The starting design is a 69-residue helical minibinder directed at an archaeal peptidyl-tRNA hydrolase.

Target sequence: MNSADDEIKFVVVVRKDLGMGVGKIAGQVGHACSTVVWENPDRVANWFKYGNQKKAILKVQSESELIEIIKKAQAYGIITTIIRDAGKTQIEPNTMTCCGFGPDYSTKLDRLTGHLKLL

Starting design: DDDDDDDDNEDIELVASFLADMALYLAYELGFTSEEIAEIFAAIADDDDDDDTGSFWEAFYRIRRRRDA

Backbone model:
Amino acid sequence: MNSADDEIKFVVVVRKDLGMGVGKIAGQVGHACSTVVWENPDRVANWFKYGNQKKAILKVQSESELIEIIKKAQAYGIITTIIRDAGKTQIEPNTMTCCGFGPDYSTKLDRLTGHLKLL
Amino acid sequence: DDDDDDDDNEDIELVASFLADMALYLAYELGFTSEEIAEIFAAIADDDDDDDTGSFWEAFYRIRRRRDA
Repeated sequence: MNSADDEIKFVVVVRKDLGMGVGKIAGQVGHACSTVVWENPDRVANWFKYGNQKKAILKVQSESELIEIIKKAQAYGIITTIIRDAGKTQIEPNTMTCCGFGPDYSTKLDRLTGHLKLL
Repeated sequence: DDDDDDDDNEDIELVASFLADMALYLAYELGFTSEEIAEIFAAIADDDDDDDTGSFWEAFYRIRRRRDA
């Protein structure tokens, strides 16, 4: 599949170590999704038009692990959408909770996140 | 394990994926801002009453009223 027909996907990596409840996790992932739409409309339109809106939601167990992936993504020119909590529920304000990567080719994203487990 | 601490992940990942699709639809098709979507999802997250079936719709229609004003 990752030859001439490589799919476009969007990957969200969530900090599982924060112990967020299901609703909070879903909200933070939703923030990543809405933010990427508003900040990168042409990239999202291409993803919707030529992809199946494929996405993956993965996890890490620390902030430093997430930061390392973000640094690699930025070095590769992959769009990063960093989400910080506003501090309204469960955790401290301005805590990095998750990050969206892409939308971009699945092969490219897998170099970055393919070792991570699904949420 | 079939993914260690992931025995709950089927539900968590499923819910997160479903709401991610909703966020994409709200933003892309309906033009909701990130703040408006956060308002909807916060209403859902605050809904811990087994009788409160309207928190999502209350937030949604509140946003619609503001946009139509």

The binder's first helix makes most of the contact. Its Ile12, Val15 and Leu19 rest on target Val22, Ile25 and Ala26, while its Leu24 and Tyr28 cover a hydrophobic patch that includes target Cys33, Val37, Trp47 and Phe48. Between these groups, binder Ser17 hydrogen-bonds to target Lys55, and binder Asp21 forms a salt bridge with the same lysine. All structures and binding outcomes here are computational estimates, and none has been measured.

## Mutant 1: positions 16, 17 and 23

Isoleucine in place of binder Ala16, asparagine in place of Ser17 and glycine in place of Ala23 are together predicted to be harmful. In the starting design, Ala16 grazes a hydrophobic pocket, Ser17 bonds to target Lys55 and Ala23 lies against target Gly30. The mutant has no reliable pose, so the responsible substitution cannot be identified.

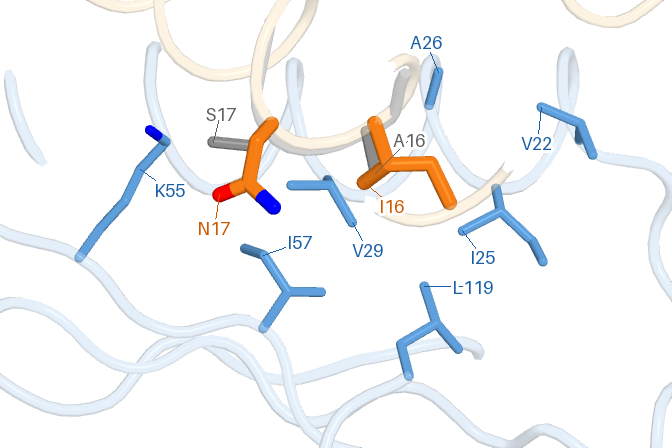
Isoleucine in place of binder Ala16 and asparagine in place of Ser17 near target Ile25, Val29 and Lys55, with old side chains gray, new ones orange and target residues blue. Dashes in these pictures mark polar contacts in a single prediction; only those that persist from model to model count as bonds in the text.

## Mutant 2: positions 9, 32 and 34

This mutant has isoleucine in place of binder Asn9, valine in place of Phe32 and asparagine in place of Ser34, a combination predicted to be neutral. Binder Val32 keeps the hydrogen bond to target Trp38, which uses the binder's backbone. Binder Asn34 still bonds to target Ser34 and adds Thr35 and Trp38 as partners. These gains may be offset elsewhere, as binder positions 9 and 13 leave target Leu119 and Ser17 releases target Lys55.

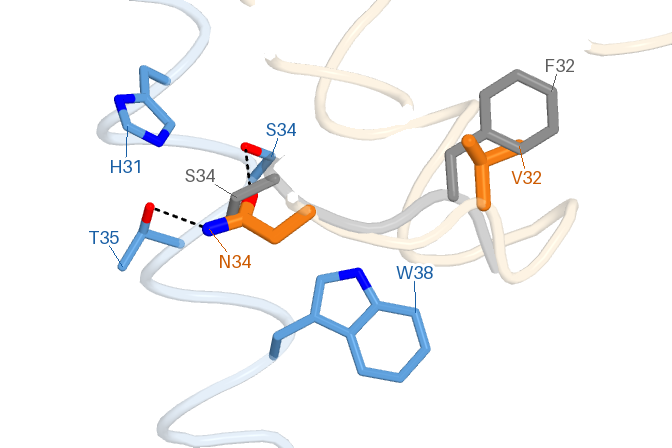
Asparagine in place of binder Ser34 and valine in place of Phe32, near target Ser34, Thr35 and Trp38.

## Mutant 3: positions 23 and 24

Pairing glycine in place of binder Ala23 with phenylalanine in place of Leu24 is predicted to be harmful. The original residues pack against target Gly30, Cys33, Trp47 and Phe48, but the mutant cannot be placed with confidence. Glycine loosens helices and phenylalanine needs more room than leucine, though no contacts show whether either matters here.

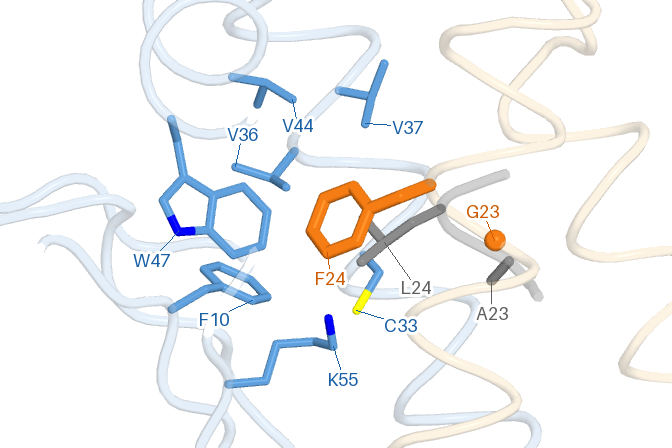
Phenylalanine in place of binder Leu24 and glycine in place of Ala23, near target Phe10, Cys33 and Trp47.

## Mutant 4: position 34

Glutamine in place of binder Ser34 is predicted to be harmless, with no clear gain. The longer side chain trades a hydrogen bond to target Ser34 for one to Thr35 and leans on Trp38, while binder Ile37 meets target Ser34. This region seems to accept several polar side chains. The starting design remains the current lead.

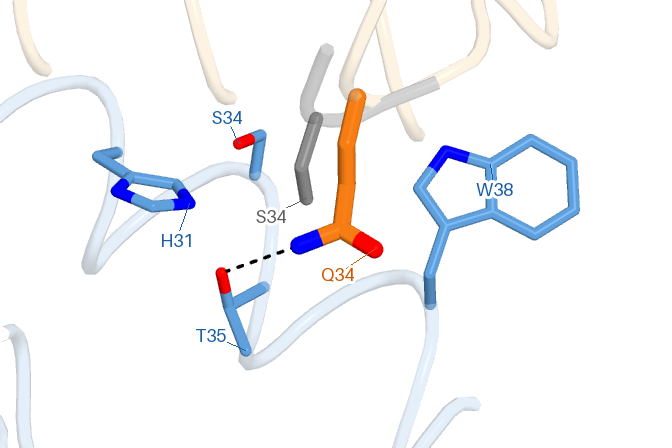
Glutamine in place of binder Ser34, beside target Ser34, Thr35 and Trp38.

## Mutant 5: position 44

With valine in place of binder Ile44, the predicted effect is neutral. Neither residue, here in the second helix, stays in contact with the target, which probably explains why trimming a carbon matters so little.

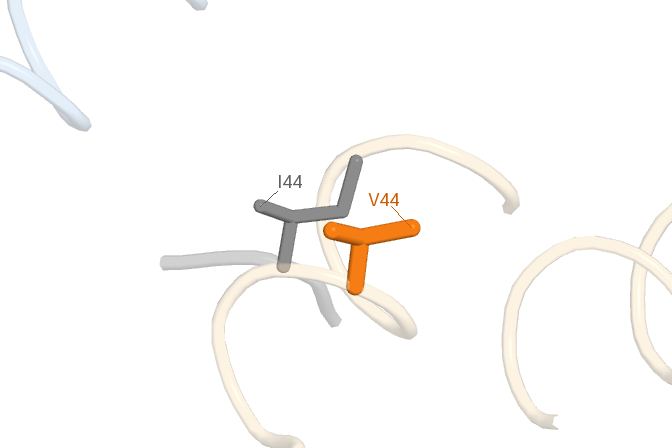
Valine in place of binder Ile44, with no target residue near enough to draw.

## Mutant 6: positions 16 and 34

Isoleucine in place of binder Ala16, combined with glutamine in place of Ser34, is predicted to be helpful, and this mutant becomes the current lead. Where alanine only brushes target Ile25, Ala26, Val29, Ile57 and Leu119, isoleucine packs against them all. Binder Phe41 and Ala45 also reach the target, while Val15 and Leu19 lose contacts.

Glutamine alone is neutral, so the gain likely comes from filling this hydrophobic pocket. Mutant 1 also carries Ile16, which suggests that its outcome depends on the accompanying substitutions.

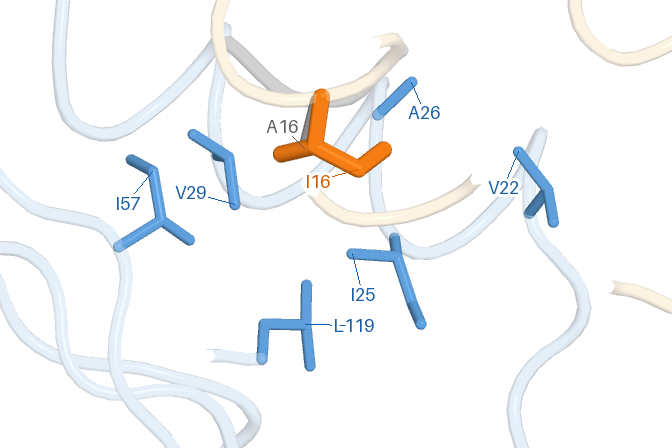
Isoleucine in place of binder Ala16, among target Ile25, Ala26, Val29, Ile57 and Leu119.

## Mutant 7: positions 13, 23, 52 and 69

The binder takes leucine in place of Glu13, glycine in place of Ala23, valine in place of Asp52 and glutamine in place of Ala69. The set is predicted to be helpful and is carried forward.

Binder Leu13 packs on target Leu118, plausibly a better match for the target's leucine-rich tail than the charged glutamate that lay against Leu119. Binder Val52 makes a new contact with target Gly23. The binder's own Gly23 only skims the target, and its Gln69 stays away. Hydrogen bonds from binder Ser17 and Gln34 are lost. No single substitution can be credited, but glycine at position 23 is evidently tolerated in this setting.

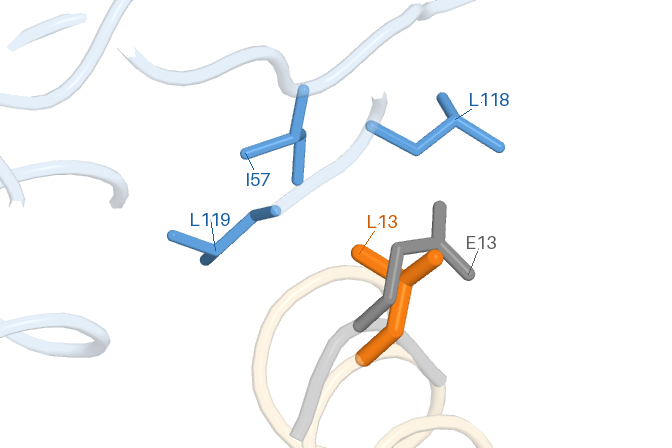
Leucine in place of binder Glu13, near target Ile57, Leu118 and Leu119.

## Mutant 8: positions 16 and 41

Leucine in place of binder Ile16 and histidine in place of Phe41 are jointly predicted to be very harmful. In the current lead, Ile16 fills its pocket and Phe41 lies over target Gly27, Gly30 and His31, where the glycines leave a flat surface suited to a ring. No dependable pose emerges for the mutant. Leucine's different branching or histidine's polarity could each be the cause.

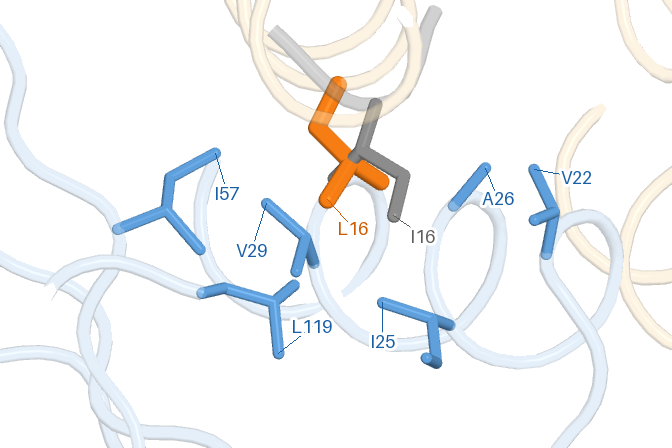
Leucine in place of binder Ile16, with target Val22, Ile25, Val29 and Ile57.

## Mutant 9: position 9

A neutral result is predicted for lysine in place of binder Asn9. Asparagine has no lasting contact in the current lead, and lysine merely grazes target Leu119, so the position appears peripheral. Binder Ile37 slips off target Trp38 at no evident cost. The substitution is not kept.

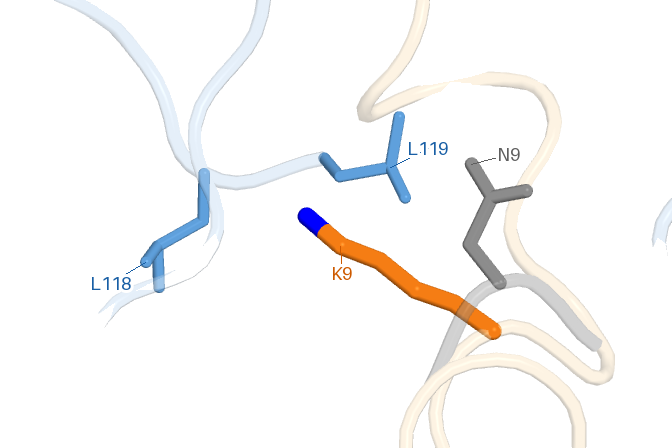
Lysine in place of binder Asn9, near target Leu118 and Leu119.

## Mutant 10: positions 19, 20, 21 and 23

Here the binder has phenylalanine in place of both Leu19 and Ala20, tyrosine in place of Asp21 and valine in place of Gly23. The group is predicted to be severely harmful, and no credible pose is found. In the current lead, this stretch sits close to target Ala26, Gly30 and Lys55. Larger side chains probably crowd it, and tyrosine cannot reproduce the salt bridge from binder Asp21, but these effects cannot be separated.

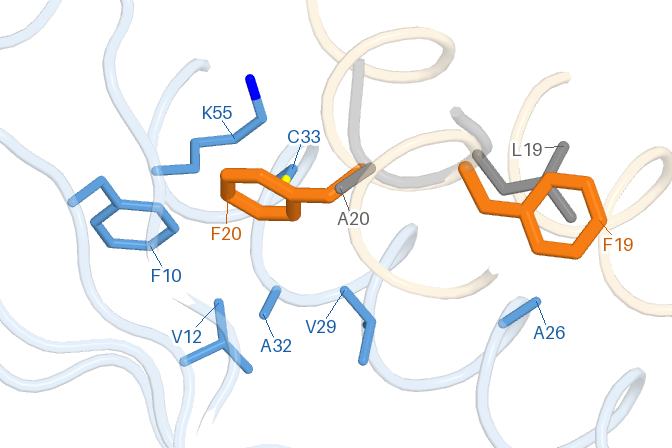
Phenylalanine in place of binder Ala20 and Leu19, laid onto the earlier design's pose near target Ala26, Val29, Cys33 and Lys55.

## Mutant 11: positions 24 and 37

Phenylalanine in place of binder Leu24, together with leucine in place of Ile37, is predicted to be helpful and gives the new current lead. The ring keeps leucine's contacts with target Cys33, Trp47, Phe48 and Lys55 and extends to Phe10, Val36 and Val37. Binder Leu37 stays on target Trp38 but leaves Ser34. Fuller coverage of the aromatic pocket is a plausible reason, though Phe24 is not tested alone. Its presence in mutant 3 suggests that any benefit depends on the rest of the binder.

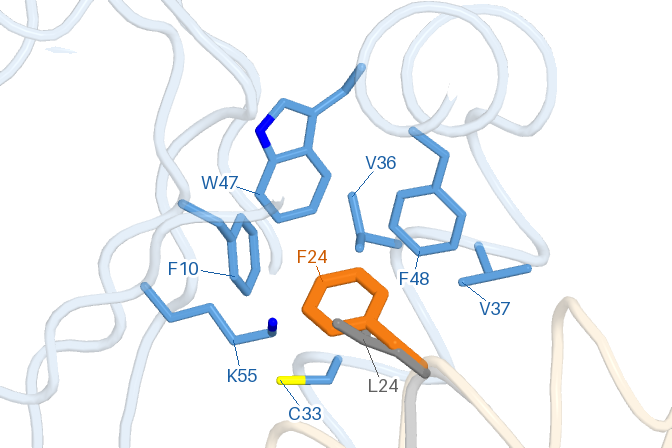
Phenylalanine in place of binder Leu24, among target Phe10, Cys33, Val36, Trp47 and Phe48.

## Mutant 12: positions 24, 37 and 42

Tyrosine in place of binder Phe24, phenylalanine in place of Leu37 and glycine in place of Ala42 are predicted to be strongly harmful as a set. The mutant's placement is too uncertain to give contacts. Tyrosine would bring a hydroxyl into the largely nonpolar pocket around target Phe10 and Trp47. However, the added bulk beside target Trp38, or a glycine in the second helix at a position with no steady target contact, could also contribute.

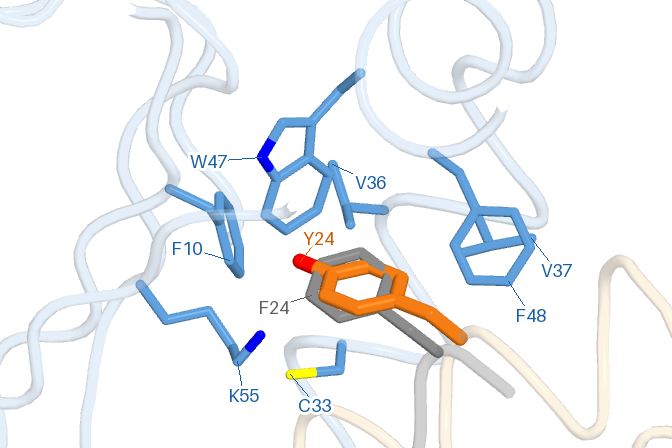
Tyrosine in place of binder Phe24, with target Phe10, Cys33, Trp47 and Phe48.

## Mutant 13: positions 27 and 34

Putting phenylalanine in place of both binder Ala27 and Gln34 is predicted to be harmful. Both rings touch target Trp38, but the binder shifts. Binder Tyr28 gains hydrogen bonds to the target backbone, while Ile16 loses target Leu119, Leu19 loses Ala26 and Phe24 loses Lys55. The extra bulk seems to lever the first helix away from its better seating.

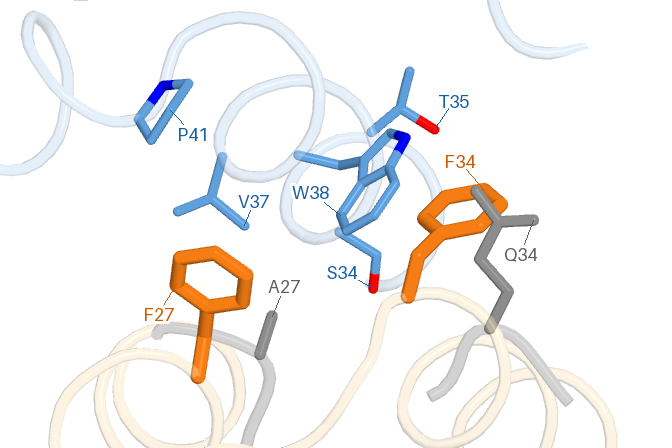
Phenylalanine in place of binder Ala27 and Gln34, near target Ser34, Thr35, Val37 and Trp38.

## Mutant 14: positions 13, 37 and 38

This mutant, with phenylalanine in place of binder Leu13 and Leu37 and isoleucine in place of Ala38, is predicted to be harmful. Binder Phe37 spreads beyond target Trp38 to Gly30, His31 and Ser34. Yet Phe13 gives up leucine's packing on target Leu119, and Ile38 loses alanine's light touch on target His31. Those losses may outweigh the gain, or the ring at position 37, shared with mutant 12, may itself fit poorly.

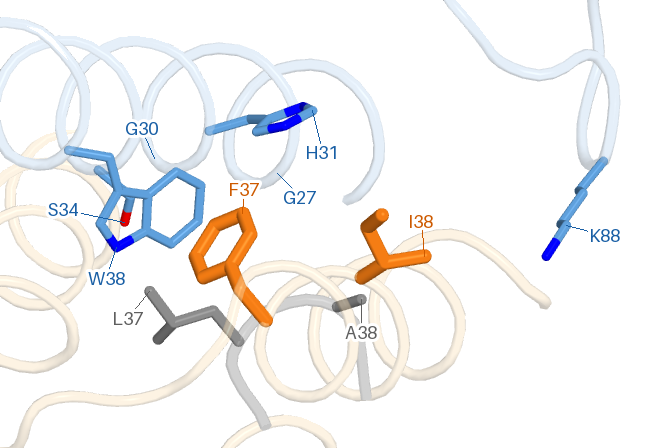
Phenylalanine in place of binder Leu37 and isoleucine in place of Ala38, near target Gly30, His31, Ser34 and Trp38.

## Mutant 15: positions 9, 24 and 44

Lysine in place of binder Asn9, methionine in place of Phe24 and valine in place of Ile44 are predicted to be helpful, and all pass into the current lead. Met24 retains target Phe10, Cys33, Trp47, Phe48 and Lys55 but gives up Val36 and Val37. Binder position 44 moves from target Ala26 to Gly23, and Lys9 sits near the like charge of target Lys59.

These contacts do not readily explain the gain. Lys9 and Val44 are each neutral in earlier backgrounds, which hints that flexible methionine fits the pocket more comfortably, without proving it.

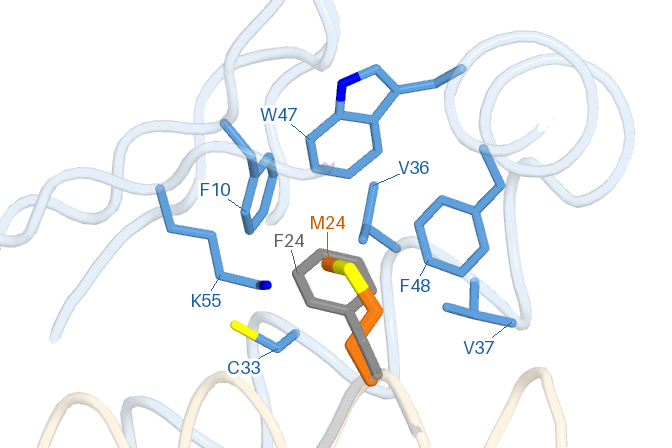
Methionine in place of binder Phe24, among target Phe10, Cys33, Trp47, Phe48 and Lys55.

## Mutant 16: position 49

On its own, leucine in place of binder Asp49 is predicted to be helpful, and it is kept. Aspartate packs on target Val22 and bonds to its backbone, whereas leucine makes only glancing contact. The benefit therefore seems indirect. Binder Ala45 and Asp47 form backbone-to-backbone hydrogen bonds with target Lys24 and Gly23, respectively, and Ile16 reaches target Val22, while Val44 and Val52 leave target Gly23. Replacing the aspartate may let the preceding loop settle against the target.

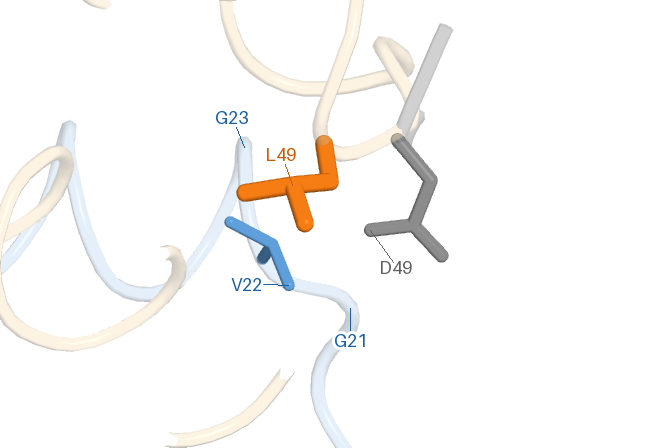
Leucine in place of binder Asp49, beside target Gly21, Val22 and Gly23.

## The best design

Mutant 16 is the best design overall, with a confidently modelled interface and predicted binding far better than that of the starting design.

Final design: DDDDDDDDKEDILLVISFLADMGMYLAYELGFTQEELAEIFAAVADDDLDDVTGSFWEAFYRIRRRRDQ

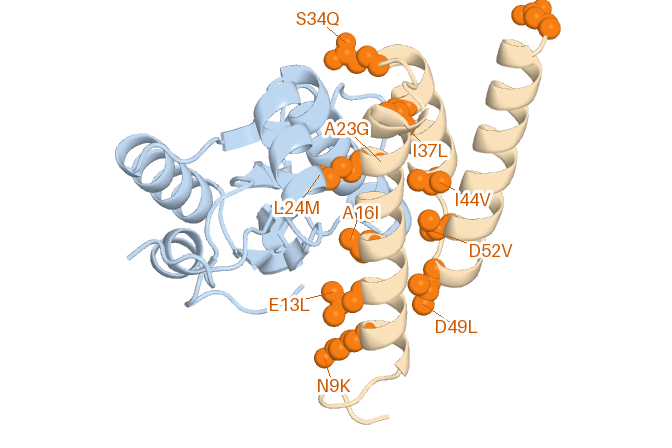
The whole final complex, with the target pale blue, the binder pale orange and the side chains that differ from the start as orange spheres.

## What this target wants

The predictions favor a helix anchored in two hydrophobic pockets. Binder position 16 is best served by isoleucine against target Ile25, Val29 and Ile57, supported by Ile12 and Leu13. Position 24 suits a nonpolar side chain against target Phe10, Trp47 and Phe48, with methionine in the best design and Tyr28 alongside. Between the pockets, the favored designs keep binder Asp21 paired with target Lys55, and small residues at binder positions 20, 23 and 27.

On the second helix, they place Phe41 over target Gly27 and Gly30, with Gln34 and Leu37 against target Trp38. Beyond it, leucine is preferred to aspartate at binder position 49, and the loop bonds to target Gly23, Lys24 and Gln90.

The combinations to avoid are those that add bulk across binder positions 19 to 23, put large rings at 13, 27, 34 or 37, introduce polar rings at 24 or 41, or exchange Ile16 for leucine. Each of these is tested only alongside other substitutions, so the warnings apply most firmly to the combinations tried.